# Exploring an antibody interface with a sulfur carrier protein

The target is the molybdopterin synthase sulfur carrier subunit from Bacillales.

Target sequence: MIKVLFFAHVKEKAGVYEASIDQNLMTVAQIRAYLKTTYEIGESDRVMIAVNEMYADDRREVRSGDVVAVIPPVSGG

Starting antibody Fv, numbered sequentially along each chain: VH: QVQLVESGGGVVQPGRSLRLSCAASGFTFGDYDMHWVRQAPGKGLEWVAVIFPLPDDIYSVDSVKGRFTISRDNSKNTLFLQMNSLRAEDTAVYYCAKQLSPEGISGVMGVWGQGTTVTVSS VL: QSVLTQPPSVSAAPGQKVTISCSGSSSSLRYTSFSWYQQLPGTAPKLLIYDNNKRASGIPDRFSGSKSGTSTTLGITGLQTGDEADYYCGTLDFELDGVVFGGGTKLTVL

All structures and binding effects described here are computed predictions, not measurements.

## Design 1

How does binding shift, if at all, with valine in place of VH Glu103?

Result: Predicted binding drops sharply.

Glu103, in CDR-H3, forms a backbone-to-backbone hydrogen bond with target Tyr55. With valine, the complex cannot be modelled reliably. Valine has the same backbone groups, so its branched side chain may be disturbing the loop's shape.

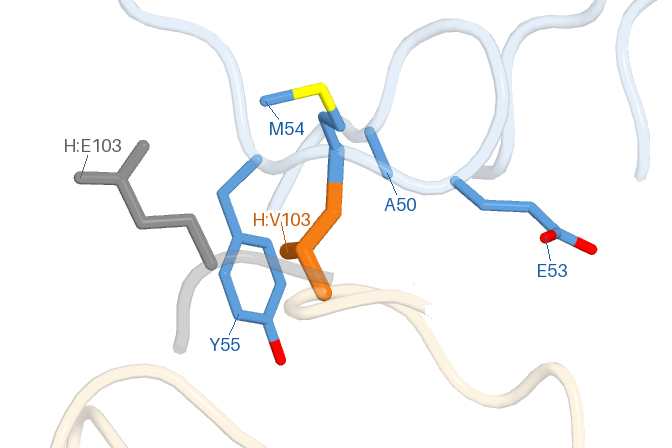
Valine (orange) in place of VH Glu103 (gray), with target Glu53, Met54 and Tyr55 (blue). Dashes in these pictures mark polar contacts in a single prediction; the text counts only contacts that most of the models share.

## Design 2

Is binding lower or higher with histidine in place of VH Tyr59?

Result: Much lower, by prediction.

Tyr59, in CDR-H2, rests against target Phe7, Ala8 and Val74 and hydrogen bonds to the backbone of target Pro72. The histidine variant finds no convincing binding orientation. Its smaller, more polar ring probably cannot span those contacts.

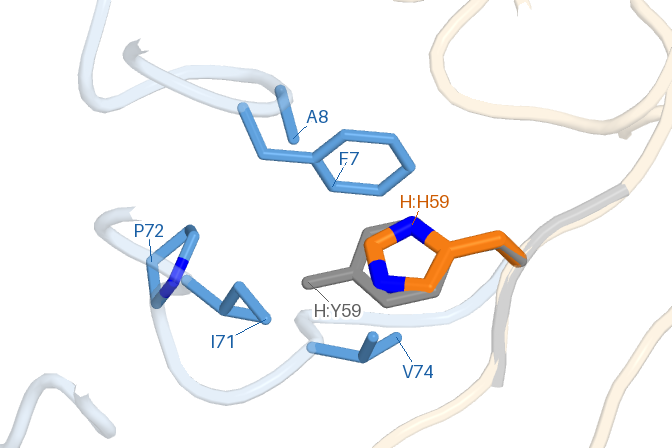
Histidine in place of VH Tyr59, overlaid on the earlier pose, with target Phe7, Ala8, Pro72 and Val74.

## Design 3

How does lysine in place of VH Ile105 rank against the working design?

Result: Far below it in predicted binding.

Ile105, in CDR-H3, nestles among target Ala50, Glu53, Tyr55 and Ile71, pairing its backbone with that of Glu53. No dependable structure emerges with lysine. Burying a charge in this largely hydrophobic patch likely costs more than the nearby glutamate can repay.

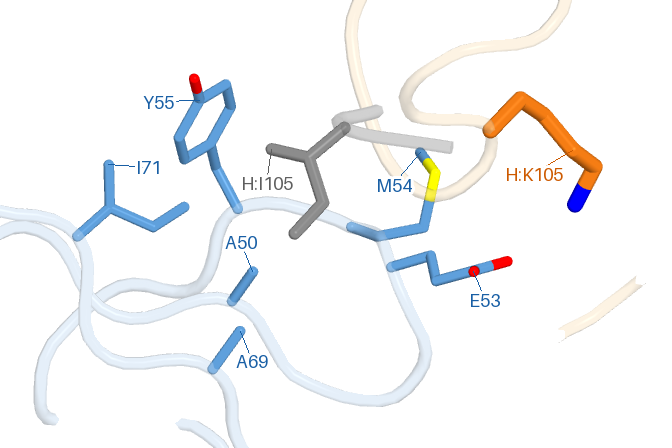
Lysine in place of VH Ile105, overlaid on the earlier pose, with target Ala50, Glu53, Tyr55 and Ile71.

## Design 4

Does arginine in place of VH Ser101 count as a gain in binding?

Result: No, it is predicted to lose binding.

This small CDR-H3 serine touches target Met54. Arginine may be too bulky here, though the variant's placement is too uncertain to show a clash.

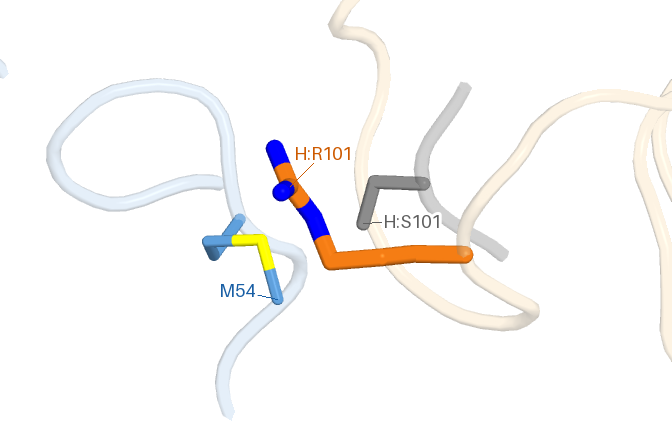
Arginine in place of VH Ser101, with target Met54.

## Design 5

On a budget for improvements only, does tyrosine in place of VH Asp57, together with isoleucine in place of VH Gly104, qualify?

Result: It qualifies; predicted binding rises greatly.

Asp57, in CDR-H2, contacts target Pro73 and Val74, hydrogen bonding to the latter's backbone. Tyrosine instead bonds to the backbone of target Arg46 and lies against Met48, Pro72 and Pro73, a nonpolar surface suited to a ring. Position 104, in CDR-H3, only grazes target Glu53, Met54 and Tyr55 with either residue.

Elsewhere, VH Asp33 gains a hydrogen bond to target Tyr55, VH Phe52 meets target Met48 and Tyr55, and VL Phe94 leaves target Ala69. The contacts point toward the tyrosine, but neither replacement is tested alone. Both enter the working design.

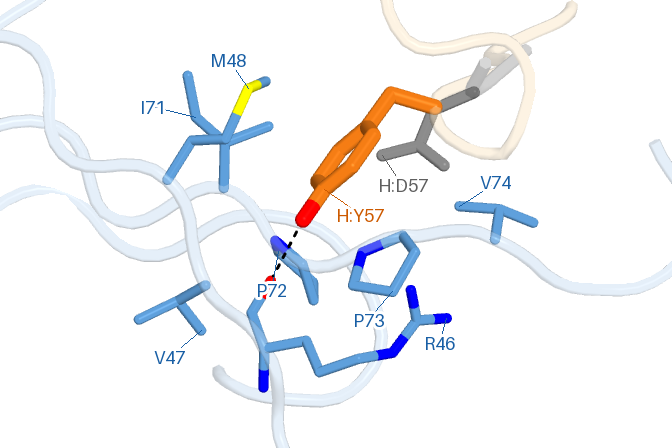
Tyrosine in place of VH Asp57, with target Arg46, Met48, Pro72 and Pro73.

## Design 6

Does binding move with threonine in place of VH Phe52 and isoleucine in place of VH Tyr59?

Result: It moves steeply downward in the prediction.

In the working design's CDR-H2, Phe52 covers target Met48 and Tyr55, while Tyr59 contacts target Phe7, Ala8, Ile71 and Val74 and bonds to Pro72. Without these rings, no credible complex is predicted. Smaller side chains plausibly leave hydrophobic surface uncovered, though their separate effects are unresolved here.

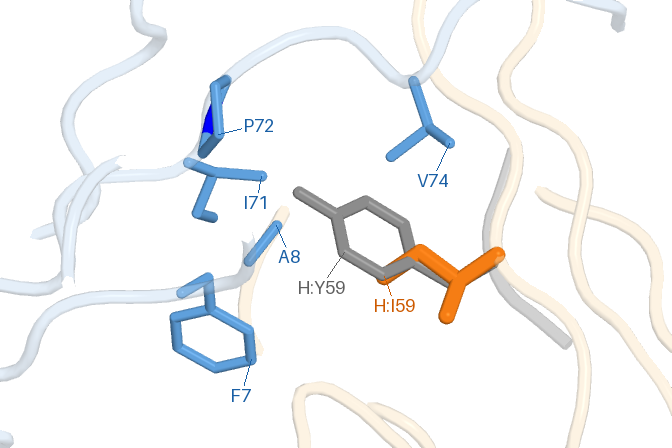
Isoleucine in place of VH Tyr59, overlaid on the earlier pose, with target Phe7, Ala8, Ile71 and Pro72.

## Design 7

Is binding stronger or weaker with methionine in place of VL Phe94?

Result: It is computed to be far weaker.

Phe94, in CDR-L3, presses against target Leu5, Phe7 and Tyr17, and its backbone hydrogen bonds to target Lys11. Methionine keeps all but the Tyr17 contact, which hardly explains so large a drop. A flat, rigid ring may fit better than a flexible chain.

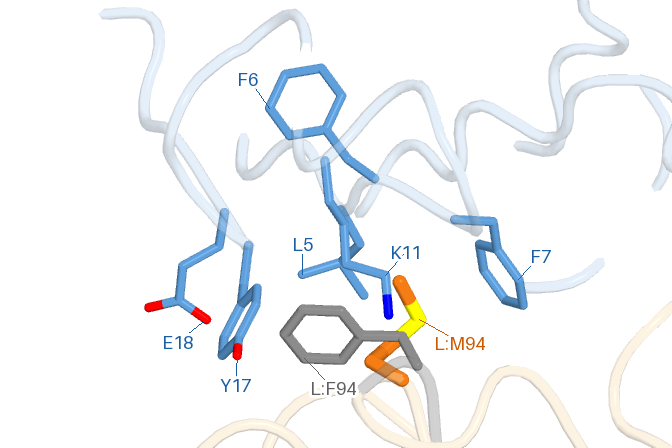
Methionine in place of VL Phe94, with target Leu5, Phe7, Lys11 and Tyr17.

## Design 8

Where does phenylalanine in place of VH Ser106 stand against the working design?

Result: Above it in modelled binding.

This CDR-H3 serine touches target Glu53. Phenylalanine instead reaches target Phe7, a natural partner for an aromatic ring, and its backbone hydrogen bonds to target Tyr55. VL Phe94 regains target Ala69 and the VL Glu95 backbone bonds to target Lys11, while VH Ile105 loses target Ala50. The replacement joins the working design.

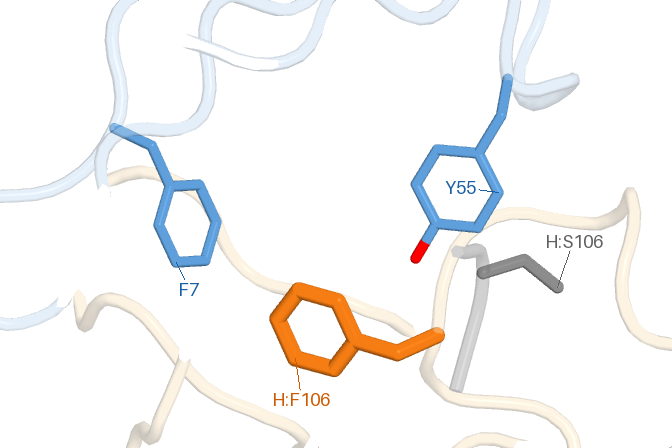
Phenylalanine in place of VH Ser106, the old binder overlaid on the new pose, with target Phe7 and Tyr55.

## Design 9

Is histidine in place of VL Arg30 a gain-of-binding replacement?

Result: No, predicted binding is about the same.

Arg30, in CDR-L1, forms a salt bridge with target Glu18 in the starting design but has no persistent contact in the working design. Histidine has none either, which likely explains the tie. Arginine stays.

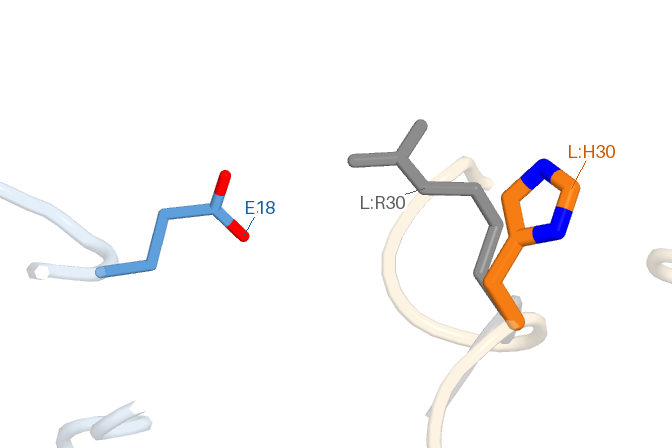
Histidine in place of VL Arg30, with target Glu18.

## Design 10

If only improvements make the cut, does glycine in place of VL Ser33, with tyrosine in place of VL Phe94, get through?

Result: It doesn't; expected binding is essentially flat.

Ser33, in CDR-L1, hydrogen bonds to target Glu53 through backbone and side chain; glycine keeps only the backbone bond. Tyr94 retains target Leu5, Phe7 and Lys11, loses Ala69 and adds its own bond to Glu53, possibly offsetting the missing serine hydroxyl.

Meanwhile, VH Phe52 picks up target Ile71 and VH Ile105 recovers target Ala50, but VH Tyr59 and VL Asp97 stop packing against target Ala8. Neither replacement is kept.

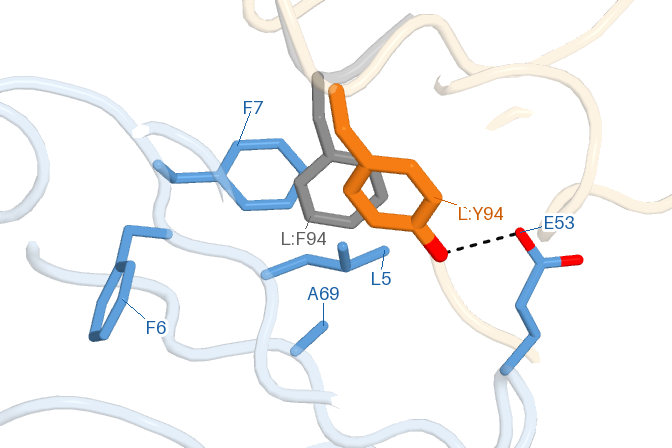
Tyrosine in place of VL Phe94, with target Leu5, Phe7, Glu53 and Ala69.

## Design 11

What happens to binding with isoleucine in place of VH Phe106?

Result: Predicted binding shifts downward.

Isoleucine still touches target Phe7, but the backbone hydrogen bond to target Tyr55 disappears. Added contacts from VH Phe52 to target Ile71 and VH Ile105 to target Ala50 do not compensate. Hydrophobicity alone seems insufficient; phenylalanine may also position the loop for that bond.

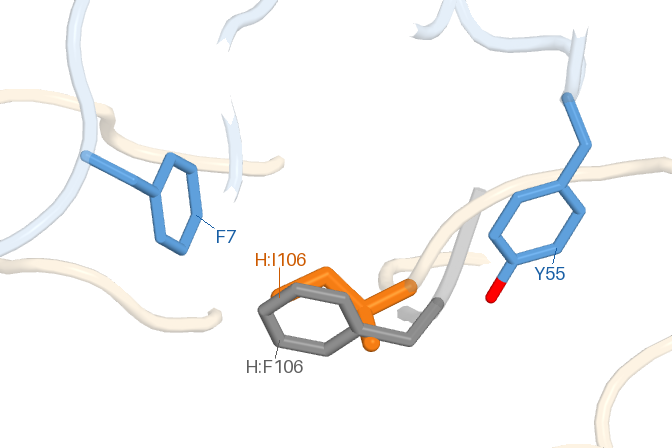
Isoleucine in place of VH Phe106, with target Phe7 and Tyr55.

## Design 12

Is binding lower or higher with just isoleucine in place of VH Tyr59?

Result: Lower, as modelled.

Isoleucine retains target Phe7 but gives up tyrosine's contacts with target Ala8 and Ile71 and its hydrogen bond to Pro72. VH Asp56 also loses its backbone pairing with target Val74, although VH Ile105 regains target Ala50. Together with the histidine result, this suggests that tyrosine's reach and hydroxyl suit the site.

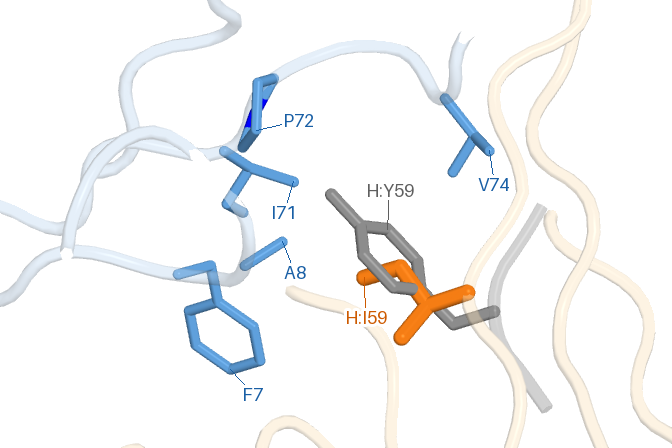
Isoleucine in place of VH Tyr59, with target Phe7, Ala8, Ile71 and Pro72.

## Design 13

How does methionine in place of VL Tyr31, plus leucine in place of VL Phe94, rank?

Result: Below the working design in predicted binding.

In CDR-L1, Met31 keeps tyrosine's contacts with target Lys3 and Leu5 but misses Val67. Leu94 keeps target Leu5, Phe7 and Lys11 but misses Ala69. Rings appear to cover these target strands more fully, though either replacement could account for the loss.

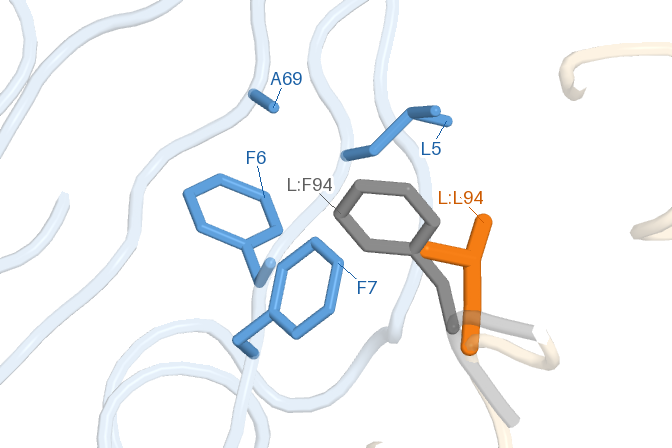
Leucine in place of VL Phe94, with target Leu5, Phe7 and Ala69.

## Design 14

Is binding gained with aspartates in place of both VH Ile104 and VH Ile105?

Result: No, the predicted loss is large.

Ile104 only brushes the target, whereas Ile105 sits against target Glu53, Tyr55 and Ile71. The variant has no trustworthy bound structure. Its negative charges may be repelled by Glu53 and poorly accommodated on the nonpolar surface, but their effects cannot be separated.

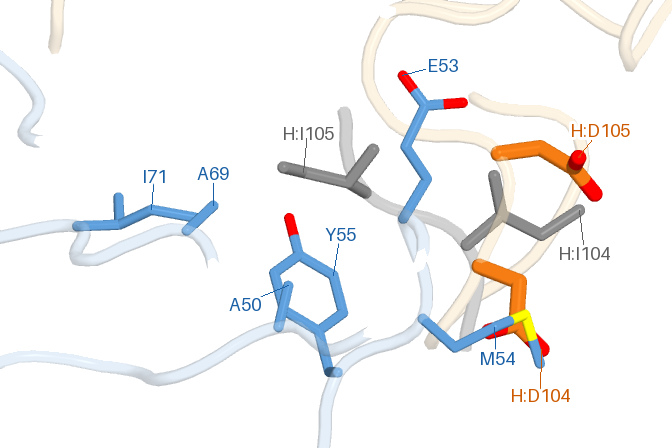
Aspartates in place of VH Ile104 and Ile105, overlaid on the earlier pose, with target Glu53, Met54, Tyr55 and Ile71.

## Design 15

With room only for better binders, does phenylalanine in place of VH Tyr57 qualify?

Result: It doesn't; computed binding stays roughly level.

Removing the hydroxyl removes the hydrogen bond to target Arg46. The ring still covers target Met48, Pro72 and Pro73 and adds Ile71, while VH Tyr59 loses target Ala8. Ring packing therefore seems to matter more here than that bond. Tyrosine stays.

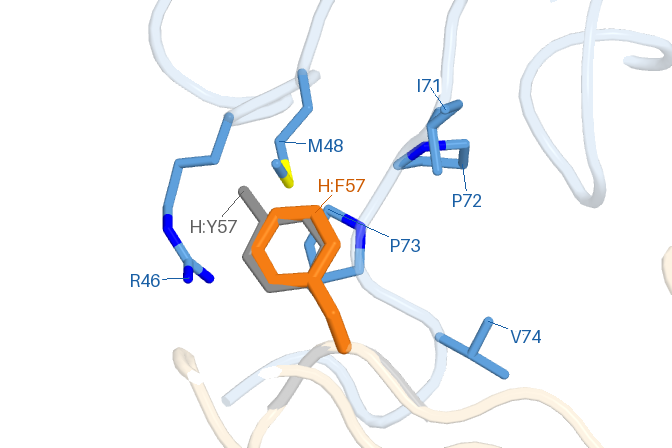
Phenylalanine in place of VH Tyr57, with target Arg46, Met48, Ile71, Pro72 and Pro73.

## What this target wants

Design 8 ranks best overall, far above the start in predicted binding. Its VH carries tyrosine in place of Asp57, isoleucine in place of Gly104 and phenylalanine in place of Ser106.

Final sequence: VH: QVQLVESGGGVVQPGRSLRLSCAASGFTFGDYDMHWVRQAPGKGLEWVAVIFPLPDYIYSVDSVKGRFTISRDNSKNTLFLQMNSLRAEDTAVYYCAKQLSPEIIFGVMGVWGQGTTVTVSS VL: QSVLTQPPSVSAAPGQKVTISCSGSSSSLRYTSFSWYQQLPGTAPKLLIYDNNKRASGIPDRFSGSKSGTSTTLGITGLQTGDEADYYCGTLDFELDGVVFGGGTKLTVL

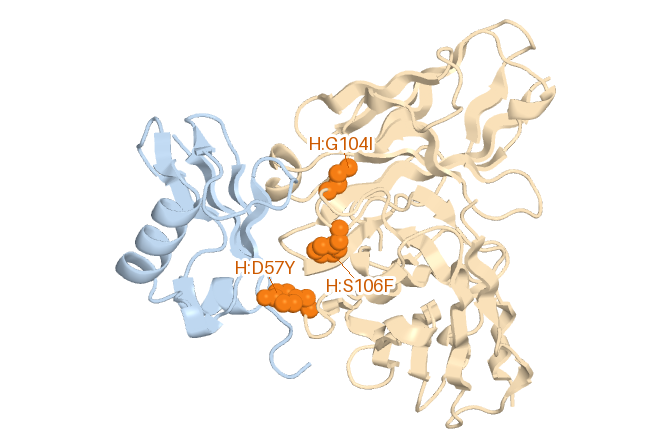
The final complex, with the target pale blue, the binder pale orange and side chains that differ from the start as orange spheres.

The predictions favor aromatic rings across the target's hydrophobic surface. In VH, that means tyrosine or phenylalanine at 57 against target Met48, Pro72 and Pro73, tyrosine at 59 spanning target Phe7 and Pro72, and phenylalanine at 106 beside target Phe7. VL position 94 likewise appears to need a ring over target Leu5 and Phe7. VH Phe52 and VL Tyr31 fit this pattern, though neither is changed alone.

They also favor keeping CDR-H3 paired with the backbone of target Glu53 and Tyr55, with glutamate at VH 103, hydrophobic isoleucine at 105 and small serine nearby at 101. Polar contacts complete the modelled interface, including untested salt bridges from VH Asp56 to target Arg46 and VL Asp97 to target Lys11.

The predictions argue against charge at VH 105, valine at VH 103, arginine at VH 101, histidine at VH 59, and trading the interface's rings for aliphatic side chains, even hydrophobic ones.